A binder for this site on pantetheine-phosphate adenylyltransferase from Nitrososphaerota faces a mixed surface: it has to cover leucine and aromatic side chains while accommodating the charged and polar groups beside them. Every structure and outcome here comes from calculation, with no affinity measured.

The target sequence is: MMSKYKRGAVGGTFDILHMGHKHLLETTFQISDEVIIGVSSDNFVNKLNKTVINNYENRIKNIEYFIKSTFLNIPYNIYKLDDYFGPASFLDNIDVIVLTSENSHRLDSLNDERKSRGLSRLNGEIIELLNAKDGLPISTTRIKKGIIDSNGNSLI

The starting 90-residue minibinder is: DADLRRLLDDPLYRLLYDFNQAVYGGRGNRDDFLHAVRKFDSFRRRNPGAVRETSDVDLALYDEPASRVAALFPSPDLYNEFLDEAFFYY

The predicted pose of the binder on its target:
């Protein structure tokens, strides 16, 4: 086995692919023999009343460009998310979910859902949020406002 | 659950509860809701006076809990910030 886990999961909207998203993806690929990436559909984004710059196709294009240029031999699949219940809630062959410290409570909720379905518990790999050069978290909102670039460099 | 019931007496937290349930397809649990409340309260502390009171918004103009919560925020970007902190999906 080349990695700690056979199959890892990670999810998000990935509207503007910034260093925080890249760190999340890098961690998932580094610890997994194969990866499932959940990406919010445009319909799901609309249900959340969430405003995005990039539609689903463009978000996928940007993700795949990053993955293919960074992880040459790691198989992956992209799962279109139409609601909060993605592959991690119902597939029995997922071993780890990669989360941030901000959403680590989701691991317990996810494992409760899996238990109700007769599935094994997932391991959680909790990573720290990346901060921009000014010491504040990298976020799409701060990039859109022109405060930082996608690499966390201050612009103001 | 007396603590949950006390929160739901507040129209704002009732709205967040409805949003949390809609997000999770009616299966939102207590911890998911309390996480959303904590993130919403954190947002308000960071942005004093920015969030509108439920009484100041004609919520009947909005069909869905997500649209109603979004209407309380001063901009789509700040609503997105709250949403990304409060709700996760996998």
């Amino acid at each position: 086995m080349m990695s700690k886990y056979k199959r890892g999961a990670v999810g998000g909207t990935f509207d503007i692919l910034h260093m925080g998203h890249k760190h999340l993806l890098e961690t998932t690929f580094q610890i997994s023999d194969e990866v499932i990436i959940g990406v919010s559909s445009d319909n799901f984004v609309n249900k959340l009343n969430k405003t995005v710059i990039n539609n689903y196709e463009n978000r996928i294009k940007n993700i795949e460009y990053f993955i293919k240029s960074t992880f040459l031999n790691i198989p992956y699949n992209i799962y279109k998310l139409d609601d909060y219940f993605g592959p991690a809630s119902f597939l029995d062959n997922i071993d780890v979910i990669v989360l941030t410290s901000e959403n680590s409570h989701r691991l317990d909720s996810l494992n409760d859902e899996r238990k109700s379905r007769g599935l094994s518990r997932l391991n959680g790999e909790i990573i720290e949020l990346l901060n921009a050069k000014d010491g504040l978290p990298i976020s799409t909102t701060r990039i859109k406002k022109g405060i930082i670039d996608s690499n966390g460099n201050s612009l103001i | 659950d007396a603590d949950l019931r006390r929160l739901l007496d507040d129209p704002l937290y009732r709205l967040l509860y409805d949003f949390n349930q809609a997000v999770y397809g009616g299966r939102g649990n207590r911890d998911d809701f309390l996480h959303a409340v904590r993130k919403f309260d954190s947002f308000r502390r960071r942005n004093p006076g920015a969030v509108r009171e439920t009484s100041d918004v004609d919520l009947a103009l909005y069909d869905e809990p997500a649209s109603r919560v979004a209407a309380l925020f001063p901009s789509p970007d700040l609503y997105n910030e709250f949403l990304d902190e409060a709700f996760f999906y996998y």

Each candidate makes its swaps in the best design so far and is judged against it. The first carries p.Arg27Asp and p.Ser67His. Binder Arg27, in a loop, rests on target Phe85 and pairs with Glu113 near Arg117; binder Ser67, in helix 4, grazes target Asn49. Predicted affinity falls. The histidine packs against Asn49, but the aspartate loses Phe85 and brings negative charge near Glu113. Repulsion is a plausible cause, though the swaps are not separated.

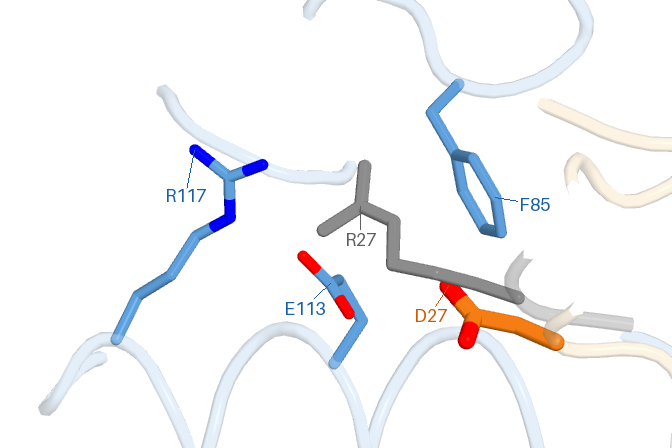
The p.Arg27Asp swap beside target Phe85, Glu113 and Arg117, with the old side chain gray, the new one orange and target residues blue. Here and below, any dashes link polar atoms that lie close in one sampled model; the discussion ignores those that don't recur across predictions.

Next come p.Phe88Ile and p.Tyr89Phe in the binder's tail. Phe88 contacts target Asn103 and Arg106, while Tyr89 nestles among several target residues and hydrogen-bonds to Thr13 and Ser40. Predicted affinity hardly moves. Isoleucine keeps both partners; phenylalanine loses the hydrogen bonds but lies against target Phe44, Leu48 and Tyr84, so nonpolar packing may compensate. Neither swap is kept.

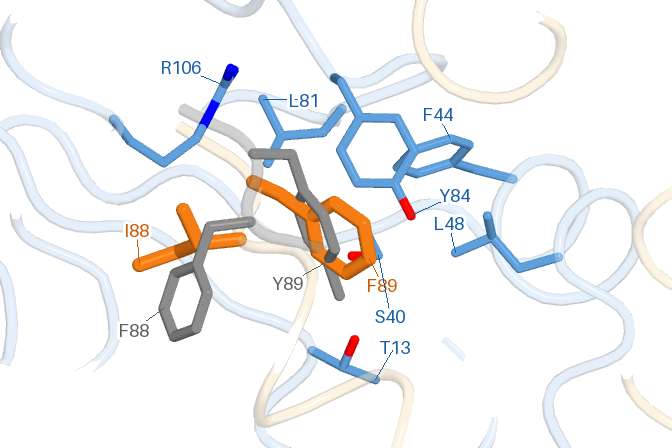
The p.Tyr89Phe and p.Phe88Ile swaps among target residues including Thr13, Phe44, Tyr84 and Arg106.

Another candidate combines p.Ala66Trp in helix 4 with p.Tyr79Thr in helix 5. The alanine sits against target Leu48; the tyrosine hydrogen-bonds to that leucine's backbone and contacts target Asn49. The calculation strongly disfavors the pair, and no reliable binding arrangement emerges. Tryptophan may be too bulky, threonine too short to reach, or both.

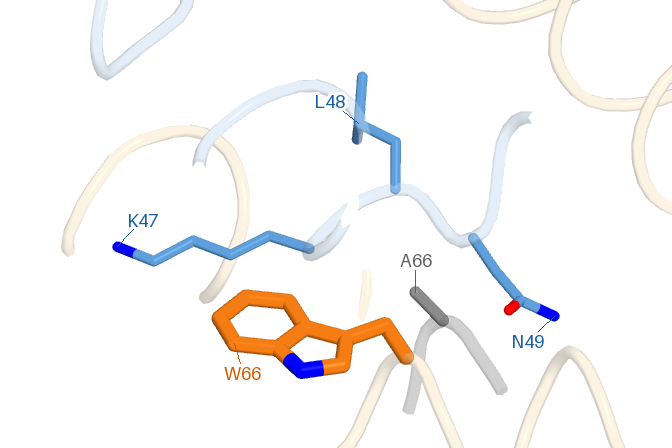
The p.Ala66Trp swap near target Lys47, Leu48 and Asn49.

With p.Arg27Val and p.Lys39Arg, two salt bridges are in play: the loop arginine's to target Glu113, and the helix 3 lysine's to target Glu102. The combination is predicted to weaken binding. Valine retains contact with target Phe85, but the new arginine only skims Glu102. Losing both bridges may contribute, as may binder Tyr89 losing hydrogen bonds to target Thr13 and Ser40.

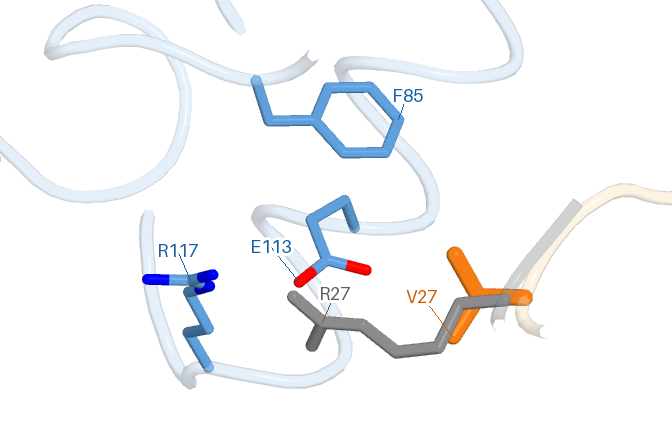
The p.Arg27Val swap with target Phe85, Glu113 and Arg117.

In helix 2, p.Val23Glu replaces a side chain lying against target Leu48 and Tyr84. Predicted affinity falls. Glutamate scarcely engages either, and binder Lys39 loses its salt bridge. This nonpolar patch probably offers a carboxylate little in return for the water it would have to shed.

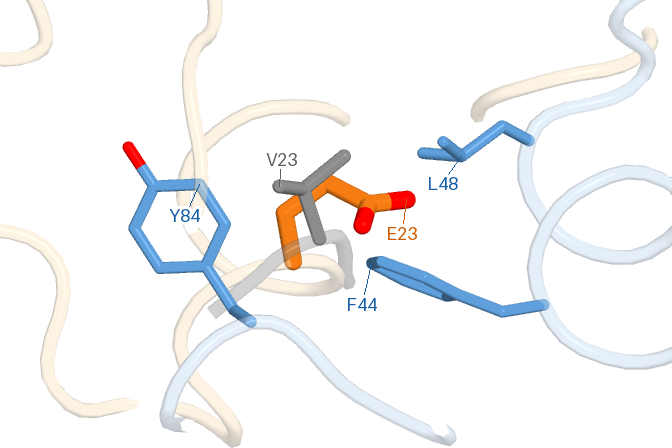
The p.Val23Glu swap facing target Phe44, Leu48 and Tyr84.

The next pair is p.Asp32Tyr and p.Phe87Ile. In helix 3, Asp32 forms a salt bridge with target Arg106 and a hydrogen bond with Ser109; in helix 5, Phe87 meets target Tyr84. These swaps are predicted to diminish binding. The new tyrosine hydrogen-bonds to Tyr84, but the isoleucine and binder Val23 no longer pack there. The added bond may not repay the lost bridge and packing.

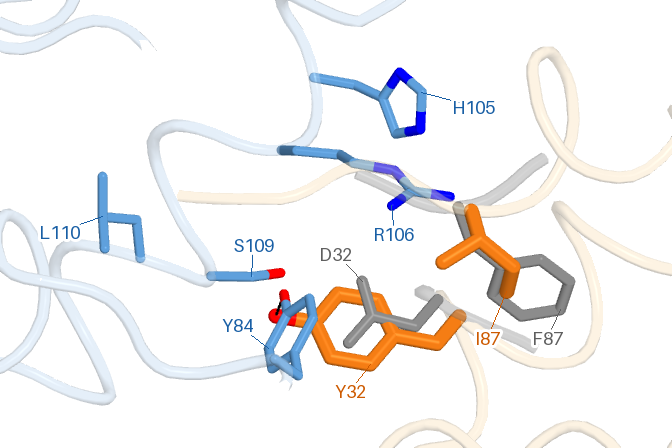
The p.Asp32Tyr and p.Phe87Ile swaps around target Tyr84, Arg106 and Ser109.

Back in the tail, p.Phe88Val replaces the ring that contacts target Asn103 and Arg106. Predicted binding is essentially unchanged, and the swap is set aside. Valine reaches only Asn103, suggesting that a large aromatic group is dispensable here in this arrangement.

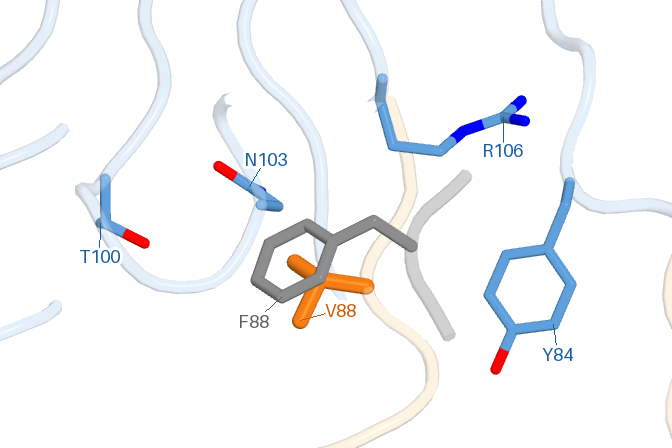
The p.Phe88Val swap near target Asn103 and Arg106.

The helix 2 swap p.Tyr17Phe removes a hydroxyl from a residue with no persistent target contact. Predicted affinity holds about level, and the tyrosine stays. Phenylalanine also finds no lasting partner, consistent with a position outside the interface.

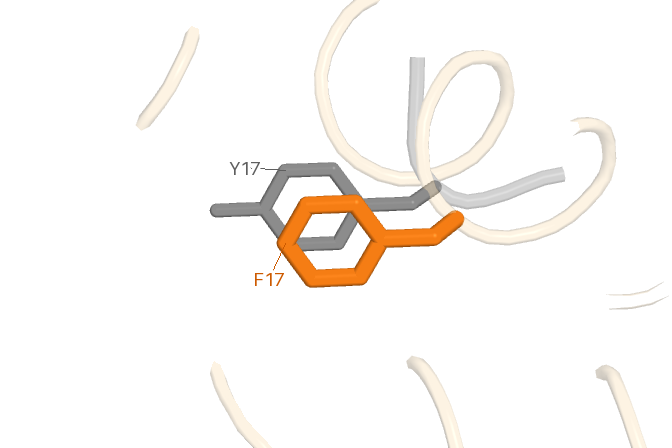
The p.Tyr17Phe swap, with no target residue close enough to draw.

In helix 5, p.Glu81Tyr changes a residue that just brushes target Thr141. Predicted affinity falls sharply, and the binder can no longer be placed with confidence. The glutamate's faint contact does not explain so large an effect; the rigid ring may simply be hard to fit.

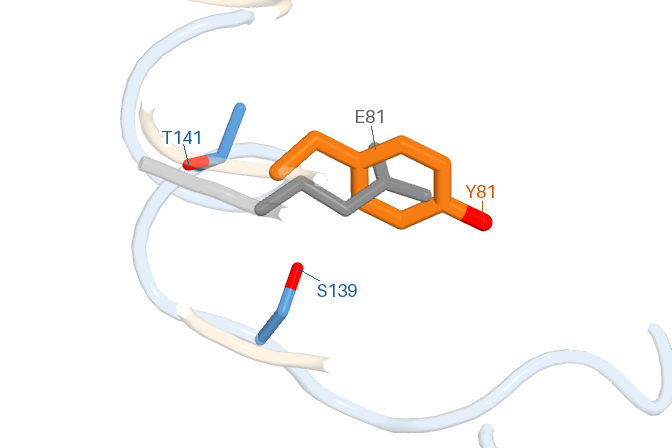
The p.Glu81Tyr swap beside target Ser139 and Thr141.

On the same helix, p.Leu78Glu alters a residue in glancing contact with target Lys145. The swap is predicted to strengthen binding. Glutamate forms a salt bridge with the lysine, a charge match that probably outweighs binder Phe87 losing its contact with target Tyr84. This candidate becomes the best design so far, and Glu78 is carried forward.

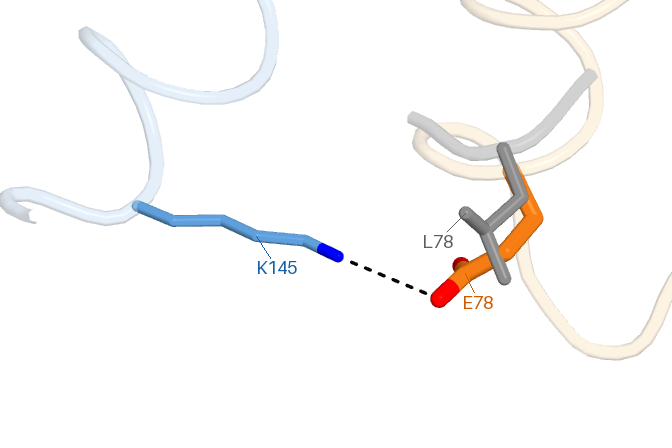
The p.Leu78Glu swap next to target Lys145.

Further along helix 5, p.Asp84Asn neutralizes the partner of target Lys50. It is predicted to weaken binding greatly. The binder shifts, and the asparagine hydrogen-bonds to the backbone of target Leu17 instead. Because the two side chains are so alike in size, the missing salt bridge is the likely cause.

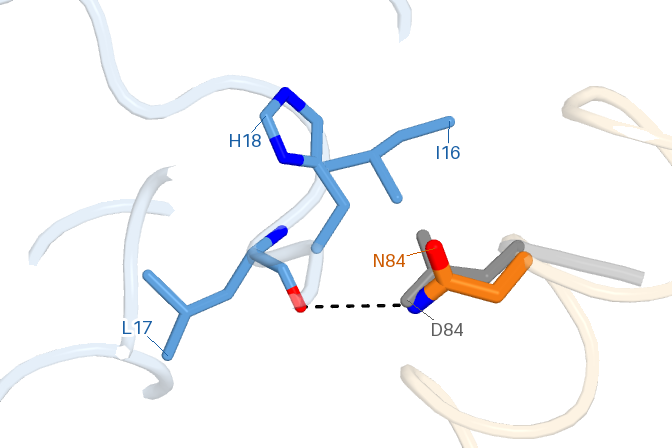
The p.Asp84Asn swap near target Ile16, Leu17 and His18, with the old binder laid onto the new pose.

Two histidines enter with p.Arg27His and p.Glu81His. The arginine contacts target Phe85 and Glu113, and the glutamate lightly touches target Thr141. This candidate is disfavored by the calculation. Binder His27 loses the salt bridge and most of the packing, while His81 remains marginal. Either swap could be responsible.

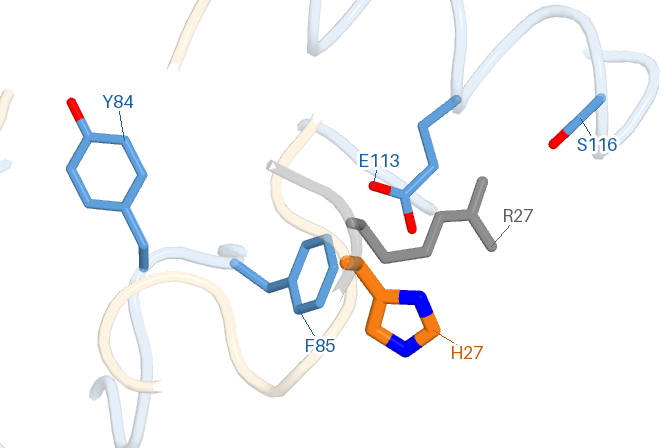
The p.Arg27His swap with target Tyr84, Phe85 and Glu113.

On its own, p.Arg27Thr replaces that same partner of target Phe85 and Glu113. Predicted affinity stays about the same, and arginine is retained. Threonine makes no salt bridge and only grazes target Tyr84 and Phe85. The bridge therefore seems dispensable, and the earlier losses involving this position may reflect the particular replacements or their companion swaps.

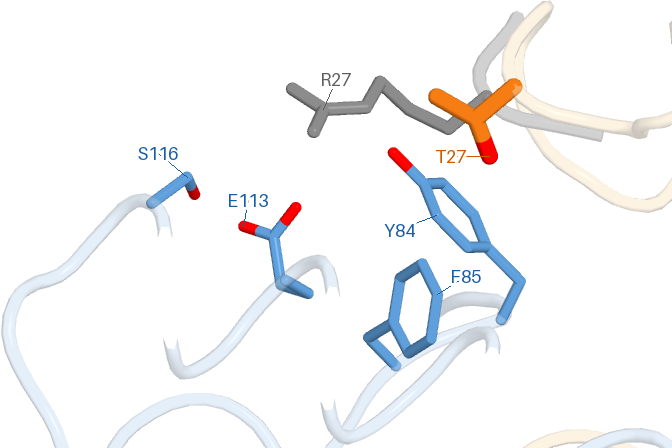
The p.Arg27Thr swap with target Tyr84, Phe85 and Glu113.

Two alanines change in p.Ala22Leu and p.Ala70Gln. The first, in helix 2, has no regular target partner; the second, in helix 4, just reaches target Asn49. Predicted affinity rises markedly, and both swaps join the best design so far. Leucine packs against target Lys47 and Leu48, and glutamine hydrogen-bonds to Asn49. The binder also repositions: its Phe19 meets target Leu48, its Ser67 bonds to Asn49, and its Val23 forms a backbone hydrogen bond with target Tyr84, although its Glu78 loses the bridge to Lys145. Fuller coverage around Leu48 and Asn49 probably explains the gain, which cannot be assigned to either swap alone.

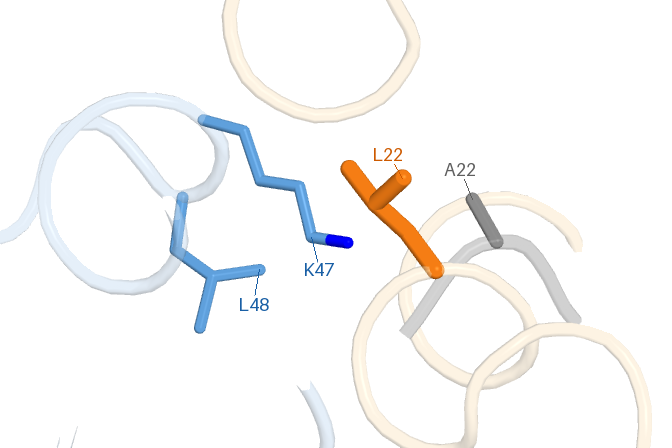
The p.Ala22Leu swap beside target Lys47 and Leu48.

Next are p.Glu81Leu and p.Tyr90Leu. Binder Glu81 now rests on target Thr141 and pairs with Lys145, while the terminal tyrosine contacts target His18, Gly20, His21, Thr100 and Leu129. Predicted binding changes little, and neither swap is adopted. Binder Leu81 keeps Thr141 without the salt bridge, and Leu90 merely brushes target Thr13. The contacts do not explain why these losses cost so little.

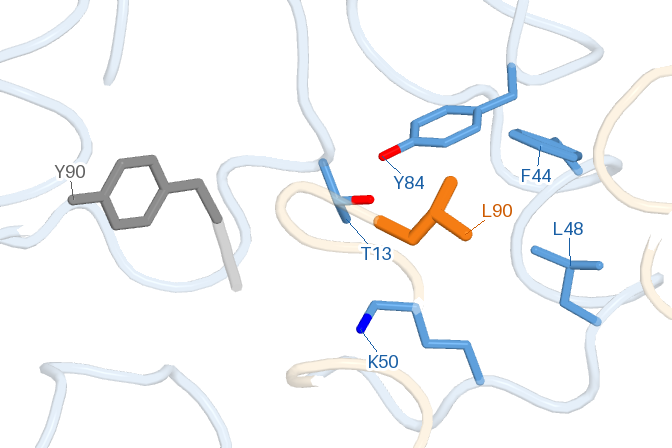
The p.Tyr90Leu swap with target Thr13, Phe44 and Tyr84, the old binder laid onto the new pose.

The swaps p.Asp77Leu and p.Asp84Ile make two helix 5 positions nonpolar. Binder Asp77 skims target Lys145, and Asp84 pairs with target Lys50 while hydrogen-bonding to Thr141. The pair is predicted to diminish binding severely, leaving no dependable model of the complex. Loss of the Lys50 bridge would fit the asparagine result, though p.Asp77Leu may contribute.

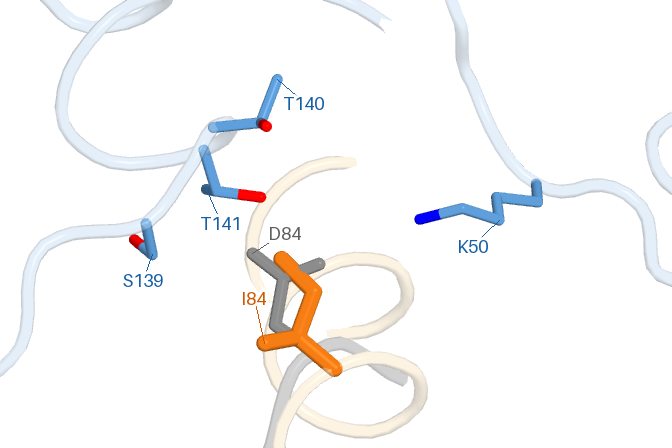
The p.Asp84Ile swap near target Lys50 and Thr141, with the variant laid onto the earlier design's pose.

The best design overall carries p.Ala22Leu, p.Ala70Gln and p.Leu78Glu, and its predicted affinity is far above that of the start.

Its sequence is: DADLRRLLDDPLYRLLYDFNQLVYGGRGNRDDFLHAVRKFDSFRRRNPGAVRETSDVDLALYDEPASRVQALFPSPDEYNEFLDEAFFYY

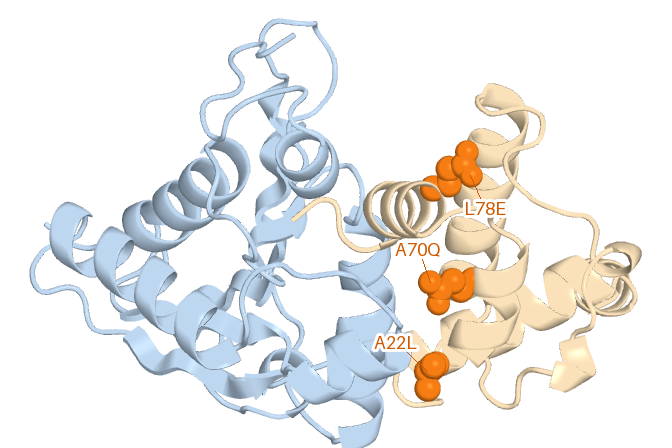
The final complex, with the target pale blue, the binder pale orange and side chains that differ from the start as orange spheres.

The predictions favor a binder that surrounds target Leu48 with nonpolar side chains, here Phe19, Leu22, Val23 and a small Ala66. Beside that patch, they favor hydrogen-bonding groups: binder Ser67 and Gln70 for target Asn49, and binder Tyr79 for the Leu48 backbone. The clearest charge preference is for a carboxylate at binder position 84, facing target Lys50. An acidic partner for target Lys145 can also help, depending on how the binder sits.

Binder positions 17 and 88 to 90 tolerate the replacements tried, and position 27 accepts threonine. The calculations argue against glutamate at 23, tyrosine at 81 and a neutral residue at 84. With less certainty, because the swaps come in pairs, they also discourage aspartate at 27, bulky rings at 32 or 66, and a short side chain at 79.